Scientist: How does a small helical binder hold on to a site that mixes greasy side chains, exposed backbone and charges of both signs? The target is a DUF4440 domain-containing protein from Mesorhizobium, and the binder has 72 residues.

Target sequence: MSVTNGKPEHVAAAFANAWNRHDMDEFASLFASDANFVNVVGVWWKNRSEIEAAHRATHDTMFRDSRLEGDVSSVVELAQGLASIHYSWTLTGASAPDGTPVGIRKGILLLIVQEGRSGWRIKVAQNTDIVPAIIAPAA

Starting binder: MRVSEERLEELLRRVEEILRRPPIERVMEEIMKMPVEDLRDVIEGLERDPKYAALRRFLVSALRLWEERRAQ

The predicted pose of the binder on its target:
Amino acid sequence: MSVTNGKPEHVAAAFANAWNRHDMDEFASLFASDANFVNVVGVWWKNRSEIEAAHRATHDTMFRDSRLEGDVSSVVELAQGLASIHYSWTLTGASAPDGTPVGIRKGILLLIVQEGRSGWRIKVAQNTDIVPAIIAPAA
Amino acid sequence: MRVSEERLEELLRRVEEILRRPPIERVMEEIMKMPVEDLRDVIEGLERDPKYAALRRFLVSALRLWEERRAQ
Repeated sequence: MSVTNGKPEHVAAAFANAWNRHDMDEFASLFASDANFVNVVGVWWKNRSEIEAAHRATHDTMFRDSRLEGDVSSVVELAQGLASIHYSWTLTGASAPDGTPVGIRKGILLLIVQEGRSGWRIKVAQNTDIVPAIIAPAA
Repeated sequence: MRVSEERLEELLRRVEEILRRPPIERVMEEIMKMPVEDLRDVIEGLERDPKYAALRRFLVSALRLWEERRAQ
């Protein structure tokens, strides 16, 4: 009998799978009860319930037919049982509120994940849109 | 009959102006700033118009989210 241990970066795949099934119970289960999630425009959800409610609303509408694909770009062990993941994503199939299709979008999702008894869960999430043709000032 | 054509036209113009705000992740928050009775009225006024079925679904979802936040 083999023991299957989840690696922290598998949380990114789980995120995309739940998104693509549009199963917001499954999606919410990936988050700690006190997780924080900031979206691409600075809307800030301060717990699992807020994260779930917001995504249920958008997956019933603008993201109902969307598909999220991507790759883990970076995994950093921050401490024992604590890791950061950068997930570079492409989103297709989203629509505006009136049903009008929107174009392909790309971005980077940061997940801070913490290992518990039930495996890894998202403690902090922050999402960043990649906005083409914008030249950021040099730091 | 509950929502006059004049009121529905006015509310729909206001909704459509809000919908022009990119990116789409902000629009739900902006719609929820509407007075709740205005939101209910536009939802009712669009009930039987298939041209606006997607928009009506969106507005219903926004109303539900607004109500959930108030219950907390």

Colleague: It has to cover the nonpolar patches while giving polar groups suitable partners. Every structure and binding verdict here comes from prediction rather than measurement.

Scientist: Each candidate edits the best binder so far, the working design. What happens with L19F, F58L and L65G?

Colleague: Predicted binding is far weaker, with no reliable placement on the target. In the starting design, binder L19 lies against target P97, binder F58 against target T61, M62 and P97, and binder L65 against target A53 and A57. All these nonpolar contacts are disturbed at once, and glycine can loosen a helix, so no single edit takes the blame.

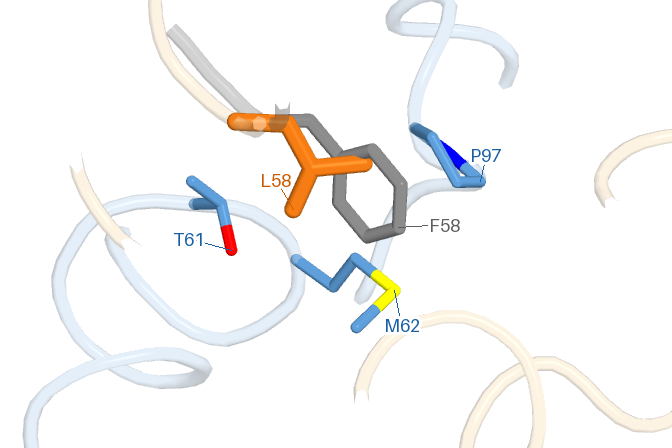
F58L near target T61, M62 and P97, with the old side chain gray, the new one orange and target residues blue. These views use one predicted model apiece and draw its polar contacts as dashes; some don't hold up in repeat predictions, and the text doesn't count them.

Scientist: What about M28I, in the second helix?

Colleague: It ranks lower. The methionine rests on target A57, which isoleucine only grazes. A shorter, branched side chain probably lacks the reach.

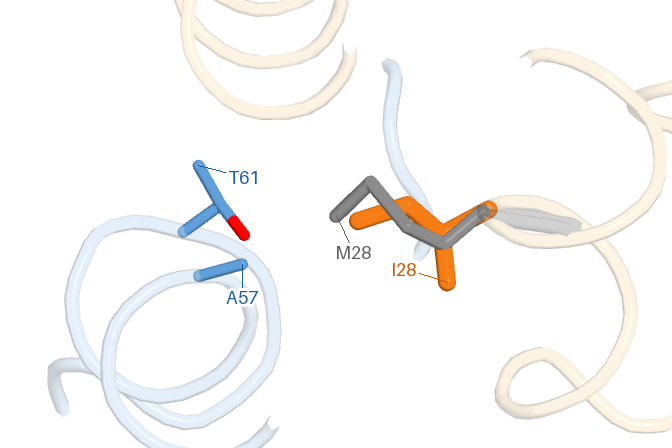
M28I beside target A57 and T61.

Scientist: And R26P, in the same helix?

Colleague: That is predicted to be very harmful, and the binder's position becomes uncertain. The arginine hydrogen-bonds to the backbone of target V41. Proline cannot donate that bond and may also distort the helix.

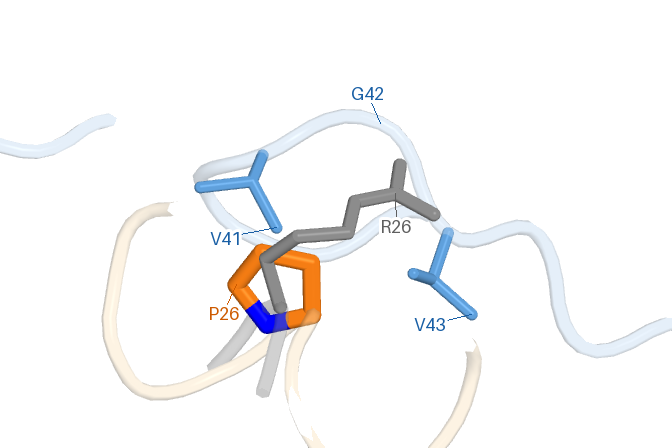
R26P with target V41, G42 and V43.

Scientist: How does R26Y compare with the working design?

Colleague: It ranks worse. Tyrosine leans against target V41, but the hydrogen bond is gone. I infer that covering this backbone is a poor substitute for bonding to it.

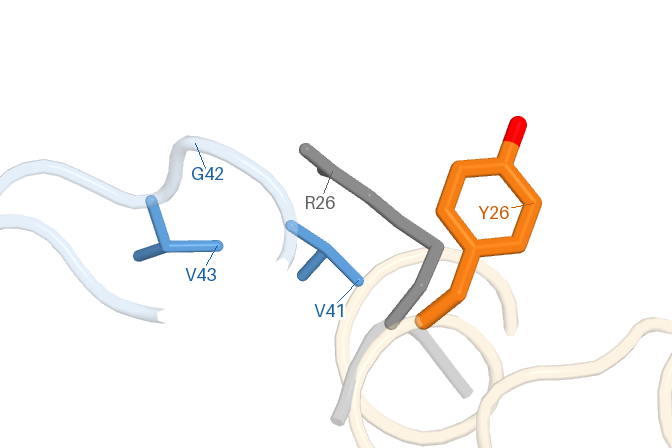
R26Y with target V41, G42 and V43.

Scientist: What does E68F do, in the fourth helix?

Colleague: Predicted binding is much stronger, and this becomes the working design. Glutamate hardly reaches target A53, whereas phenylalanine settles onto target S49 and A53. Their small side chains plausibly leave room for a ring, and removing an acid near target E50 may help too. The gain comes despite binder F58 losing touch with target T61.

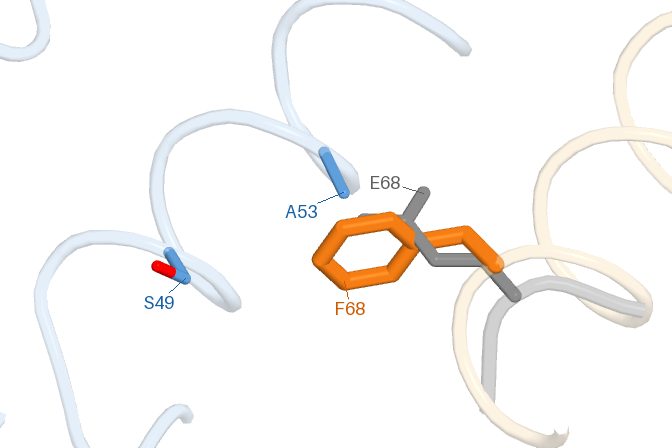
E68F beside target S49 and A53.

Scientist: With F68 in place, what of L19Y, E25F and R57E?

Colleague: The candidate ranks far lower and has no dependable pose. Binder L19 normally touches target P97, and binder R57 touches target T61, close to the like charge of target R64. Binder E25 lies on target V40 and V41, hydrogen-bonds through backbone with target N39 and forms a salt bridge with target R105. Losing that bridge could outweigh any charge relief at position 57, though the edits are not separated.

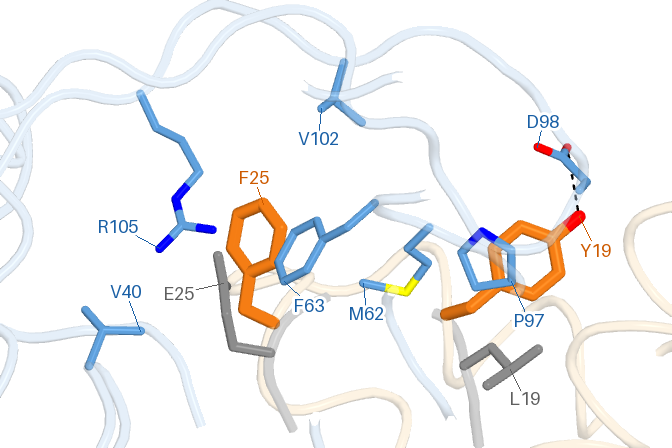
E25F and L19Y with target V40, F63, P97 and R105.

Scientist: And L19F, E25R and R57L?

Colleague: These are expected to reduce affinity sharply, again without a credible complex. An arginine at binder position 25 would face target R105, turning attraction into repulsion. The accompanying edits could also upset contacts with target P97 and T61.

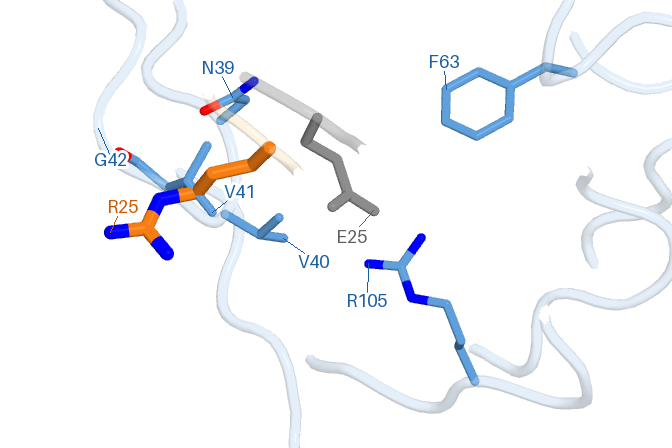
E25R laid onto the earlier design's pose, near target N39, V40, V41 and R105.

Scientist: How do I24N, A54P and F68A fare?

Colleague: They rank about level, so the working design stays. Binder residue 24 shifts from target A96 and V102 to A96 and P97. Proline at 54 only skims target P97 to G99, where alanine sat on D98, and alanine at 68 keeps just a faint touch on target A53. Binder F58 regains target T61, but the contacts do not explain why losing the ring costs so little here.

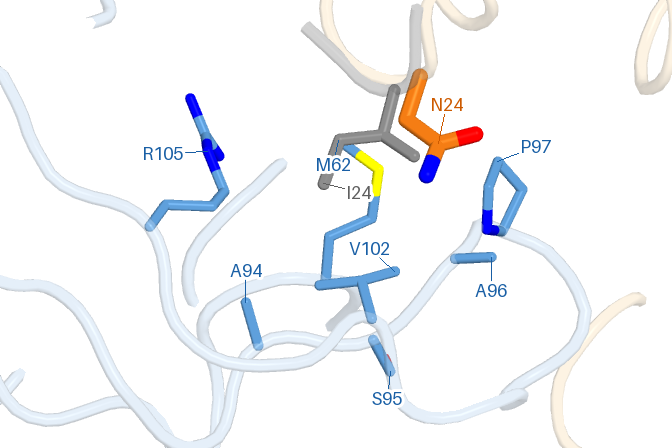
I24N among target A96, P97 and V102.

Scientist: Suppose the edits are L19Y, A54R and R57L?

Colleague: Predicted binding is much weaker, and no trustworthy pose emerges. Arginine might seem a partner for target D98, but it is far bulkier than the alanine that fits there. With the binder's contacts to target P97 and T61 also edited, the cause stays open.

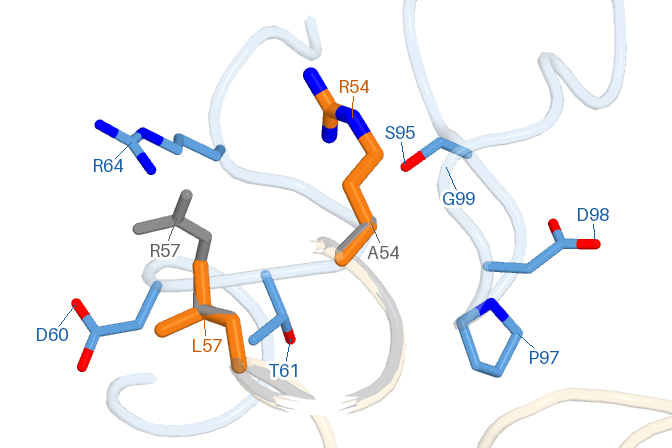
A54R and R57L laid onto the earlier design's pose, near target T61, R64 and D98.

Scientist: What about I24Y, E25W and A54S?

Colleague: They rank far worse. Tyrosine finds no lasting partner where isoleucine met target A96 and V102. Tryptophan touches target V41 but gives up the salt bridge to target R105, while serine keeps the contact with target D98. The large rings seem likelier culprits than the serine, though that is inference.

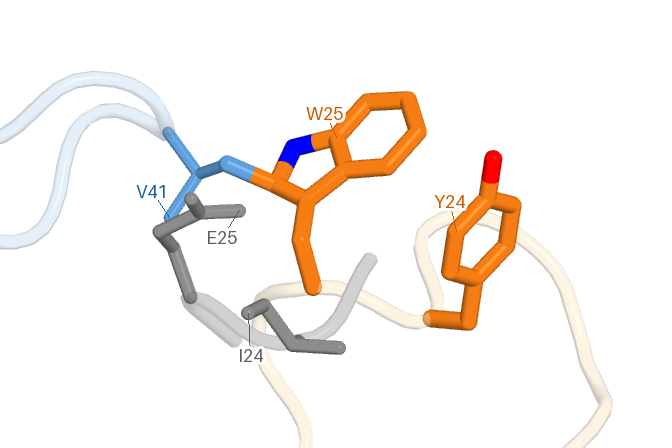
E25W and I24Y near target V41, with the old binder laid onto the new pose.

Scientist: And M32A on its own?

Colleague: It is predicted to be very harmful. Neither methionine nor alanine makes steady contact with the target, so the effect looks indirect. Binder E25 loses its hydrogen bond with target N39 and binder L65 leaves target A54, although other contacts form. Perhaps methionine supports the arrangement of the binder's helices, but the contacts do not settle it.

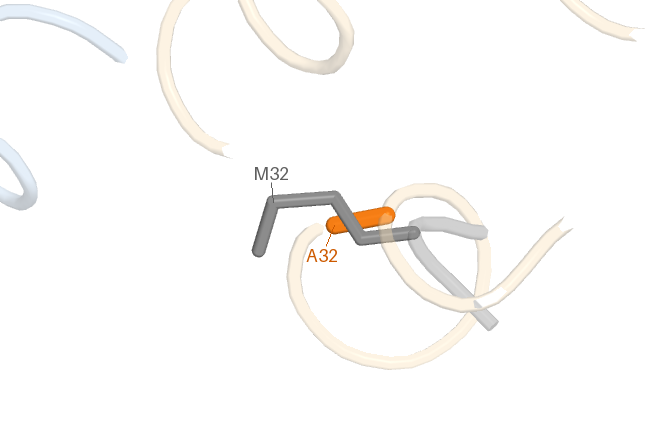
M32A, with no target residue close enough to be drawn.

Scientist: What does A54M do?

Colleague: It ranks lower. Alanine fits against target D98, while methionine merely brushes target P97, D98 and G99. Binder R57 gains a hydrogen bond to the backbone of target D60, but binder E25 loses its bond with target N39. The longer chain seems to find no pocket on this loop.

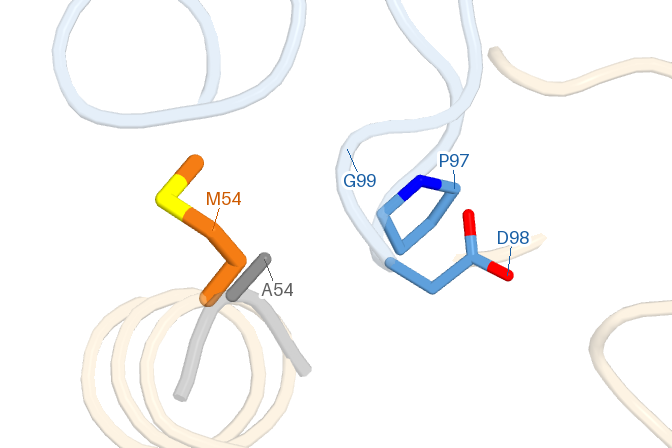
A54M beside target P97, D98 and G99.

Scientist: How about A54Q, L65I and Q72Y?

Colleague: Expected affinity falls steeply, and the binder has no convincing placement. Glutamine adds bulk by target D98. Isoleucine, less comfortable in a helix, replaces a leucine spanning target A53, A54 and A57. Binder Q72 has no steady contact to lose, but none of these edits is isolated.

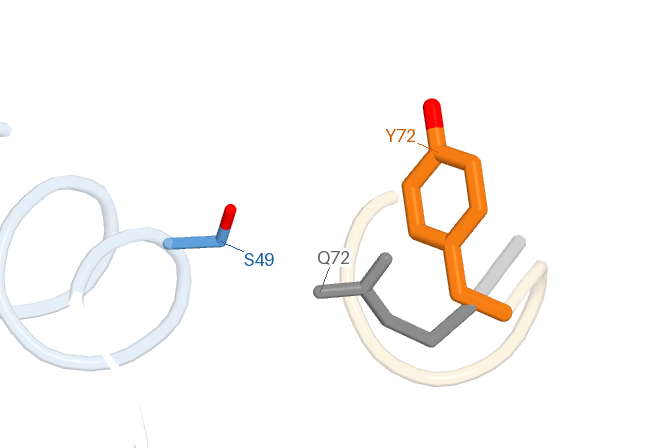
Q72Y laid onto the earlier design's pose, near target S49.

Scientist: What happens with E25Y alone?

Colleague: Predicted binding is far weaker. Tyrosine lies against target V41, F63 and R105, yet the salt bridge and the hydrogen bond with target N39 disappear. Glutamate comes out ahead even with the like charge of target D129 nearby. Every candidate replacing it ranks far lower, which suggests that pairing with R105 matters more than added surface.

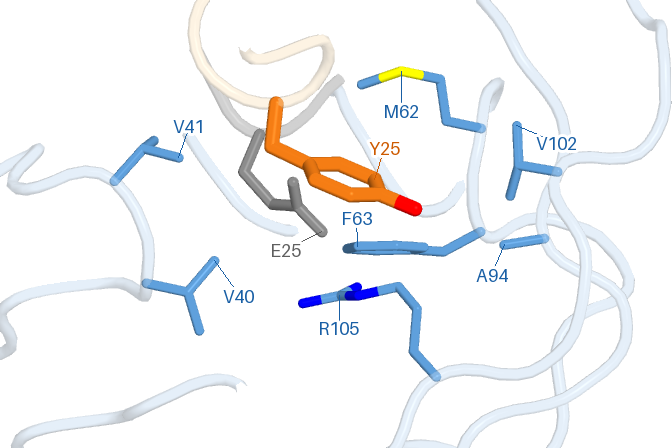
E25Y among target V41, F63 and R105.

Scientist: And V27S, R56H and S61A?

Colleague: They rank higher and are carried into the working design. Serine only grazes target M62 and P97, where valine pressed on both. Binder residue 56 has no steady target contact either way. Alanine at 61 keeps the contact with target A57 and suits a helix better than serine. Binder R57, F58 and F68 pick up target R64, T61 and E50, respectively, so the binder may seat differently, but this candidate cannot apportion credit.

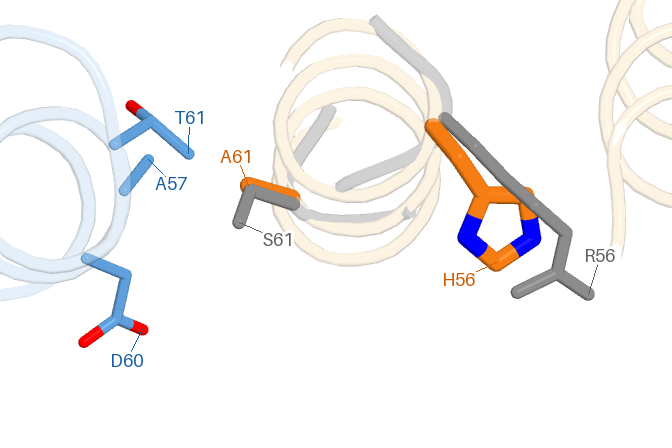
S61A and R56H with target A57, D60 and T61.

Scientist: From there, what does A61L give?

Colleague: It is expected to reduce affinity. Leucine reaches target D60 and T61 as well as A57, but binder R57 comes off target R64 and binder F68 off target E50. The larger side chain may prop the helices apart.

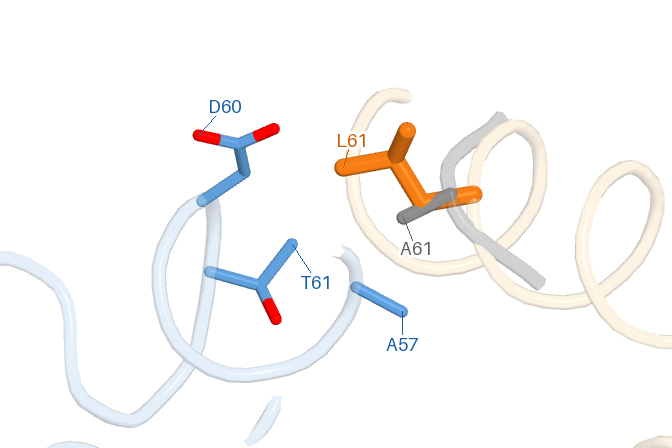
A61L beside target A57, D60 and T61.

Scientist: What of R26W, A54I and R57E?

Colleague: The candidate ranks much worse. Tryptophan loses the hydrogen bond to target V41 and barely reaches target K46. Binder residue 54 moves from target D98 to V41, and residue 57 leaves target T61 and R64 for slight contact with N39 and M62. The binder appears to sit quite differently, without the charge pair one might expect between glutamate and target R64.

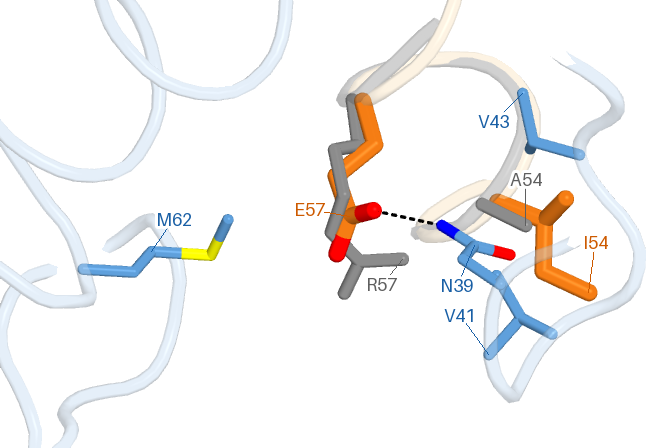
R57E and A54I near target N39, V41 and M62, with the old binder laid onto the new pose.

Scientist: And I24N, M28F and F68R?

Colleague: Predicted binding is weaker. Asparagine keeps target M62 and A96 but loses V102. Phenylalanine at 28 extends beyond target A57 to T58 and M62, while arginine at 68 retains only target A53, giving up S49 and E50. The added coverage at 28 does not leave the candidate ahead, though its own effect is unknown.

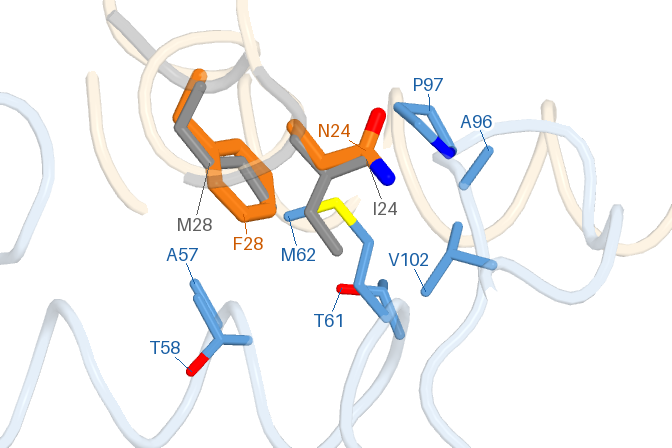
I24N and M28F with target A57, T58, M62, A96 and V102.

Scientist: What does S27V do?

Colleague: It ranks far lower. Valine restores a firmer contact with target P97, but binder R57 loses target T61. This reversal isolates serine as important in the working design, perhaps because a smaller residue lets its neighbors seat better. The contacts alone hardly explain so large a drop.

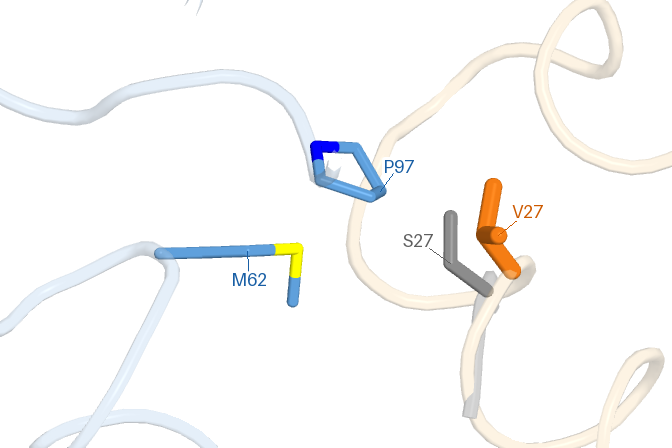
S27V beside target M62 and P97.

Scientist: Which design comes out best overall?

Colleague: The one carrying V27S, R56H, S61A and E68F. It ranks far above the start, and its interface is confidently predicted.

Final binder: MRVSEERLEELLRRVEEILRRPPIERSMEEIMKMPVEDLRDVIEGLERDPKYAALHRFLVAALRLWEFRRAQ

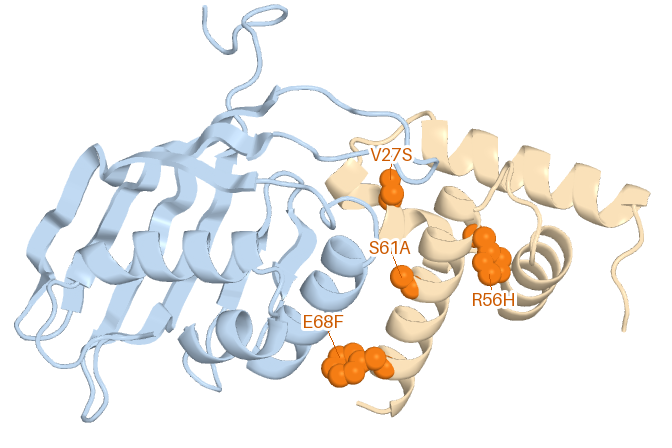
The final complex, with the target pale blue, the binder pale orange and side chains that differ from the start as orange spheres.

Scientist: So what does this target want from a binder?

Colleague: The predictions favor polar anchors on the binder's second helix: glutamate at 25 for target R105, and arginine at 26 for the backbone of target V41. They favor methionine over isoleucine at 28 to reach target A57, and phenylalanine at 68 over target S49, E50 and A53, though one combination tolerates its loss. Binder L19, F58 and L65 supply further nonpolar contact but are only edited alongside other residues.

They also favor small side chains, with serine at 27 and alanine at 54 and 61, and keeping binder M32 despite its lack of steady target contact. They argue against trading the polar anchors for rings, putting proline at 26, or adding bulk at the small positions just to touch more of the target.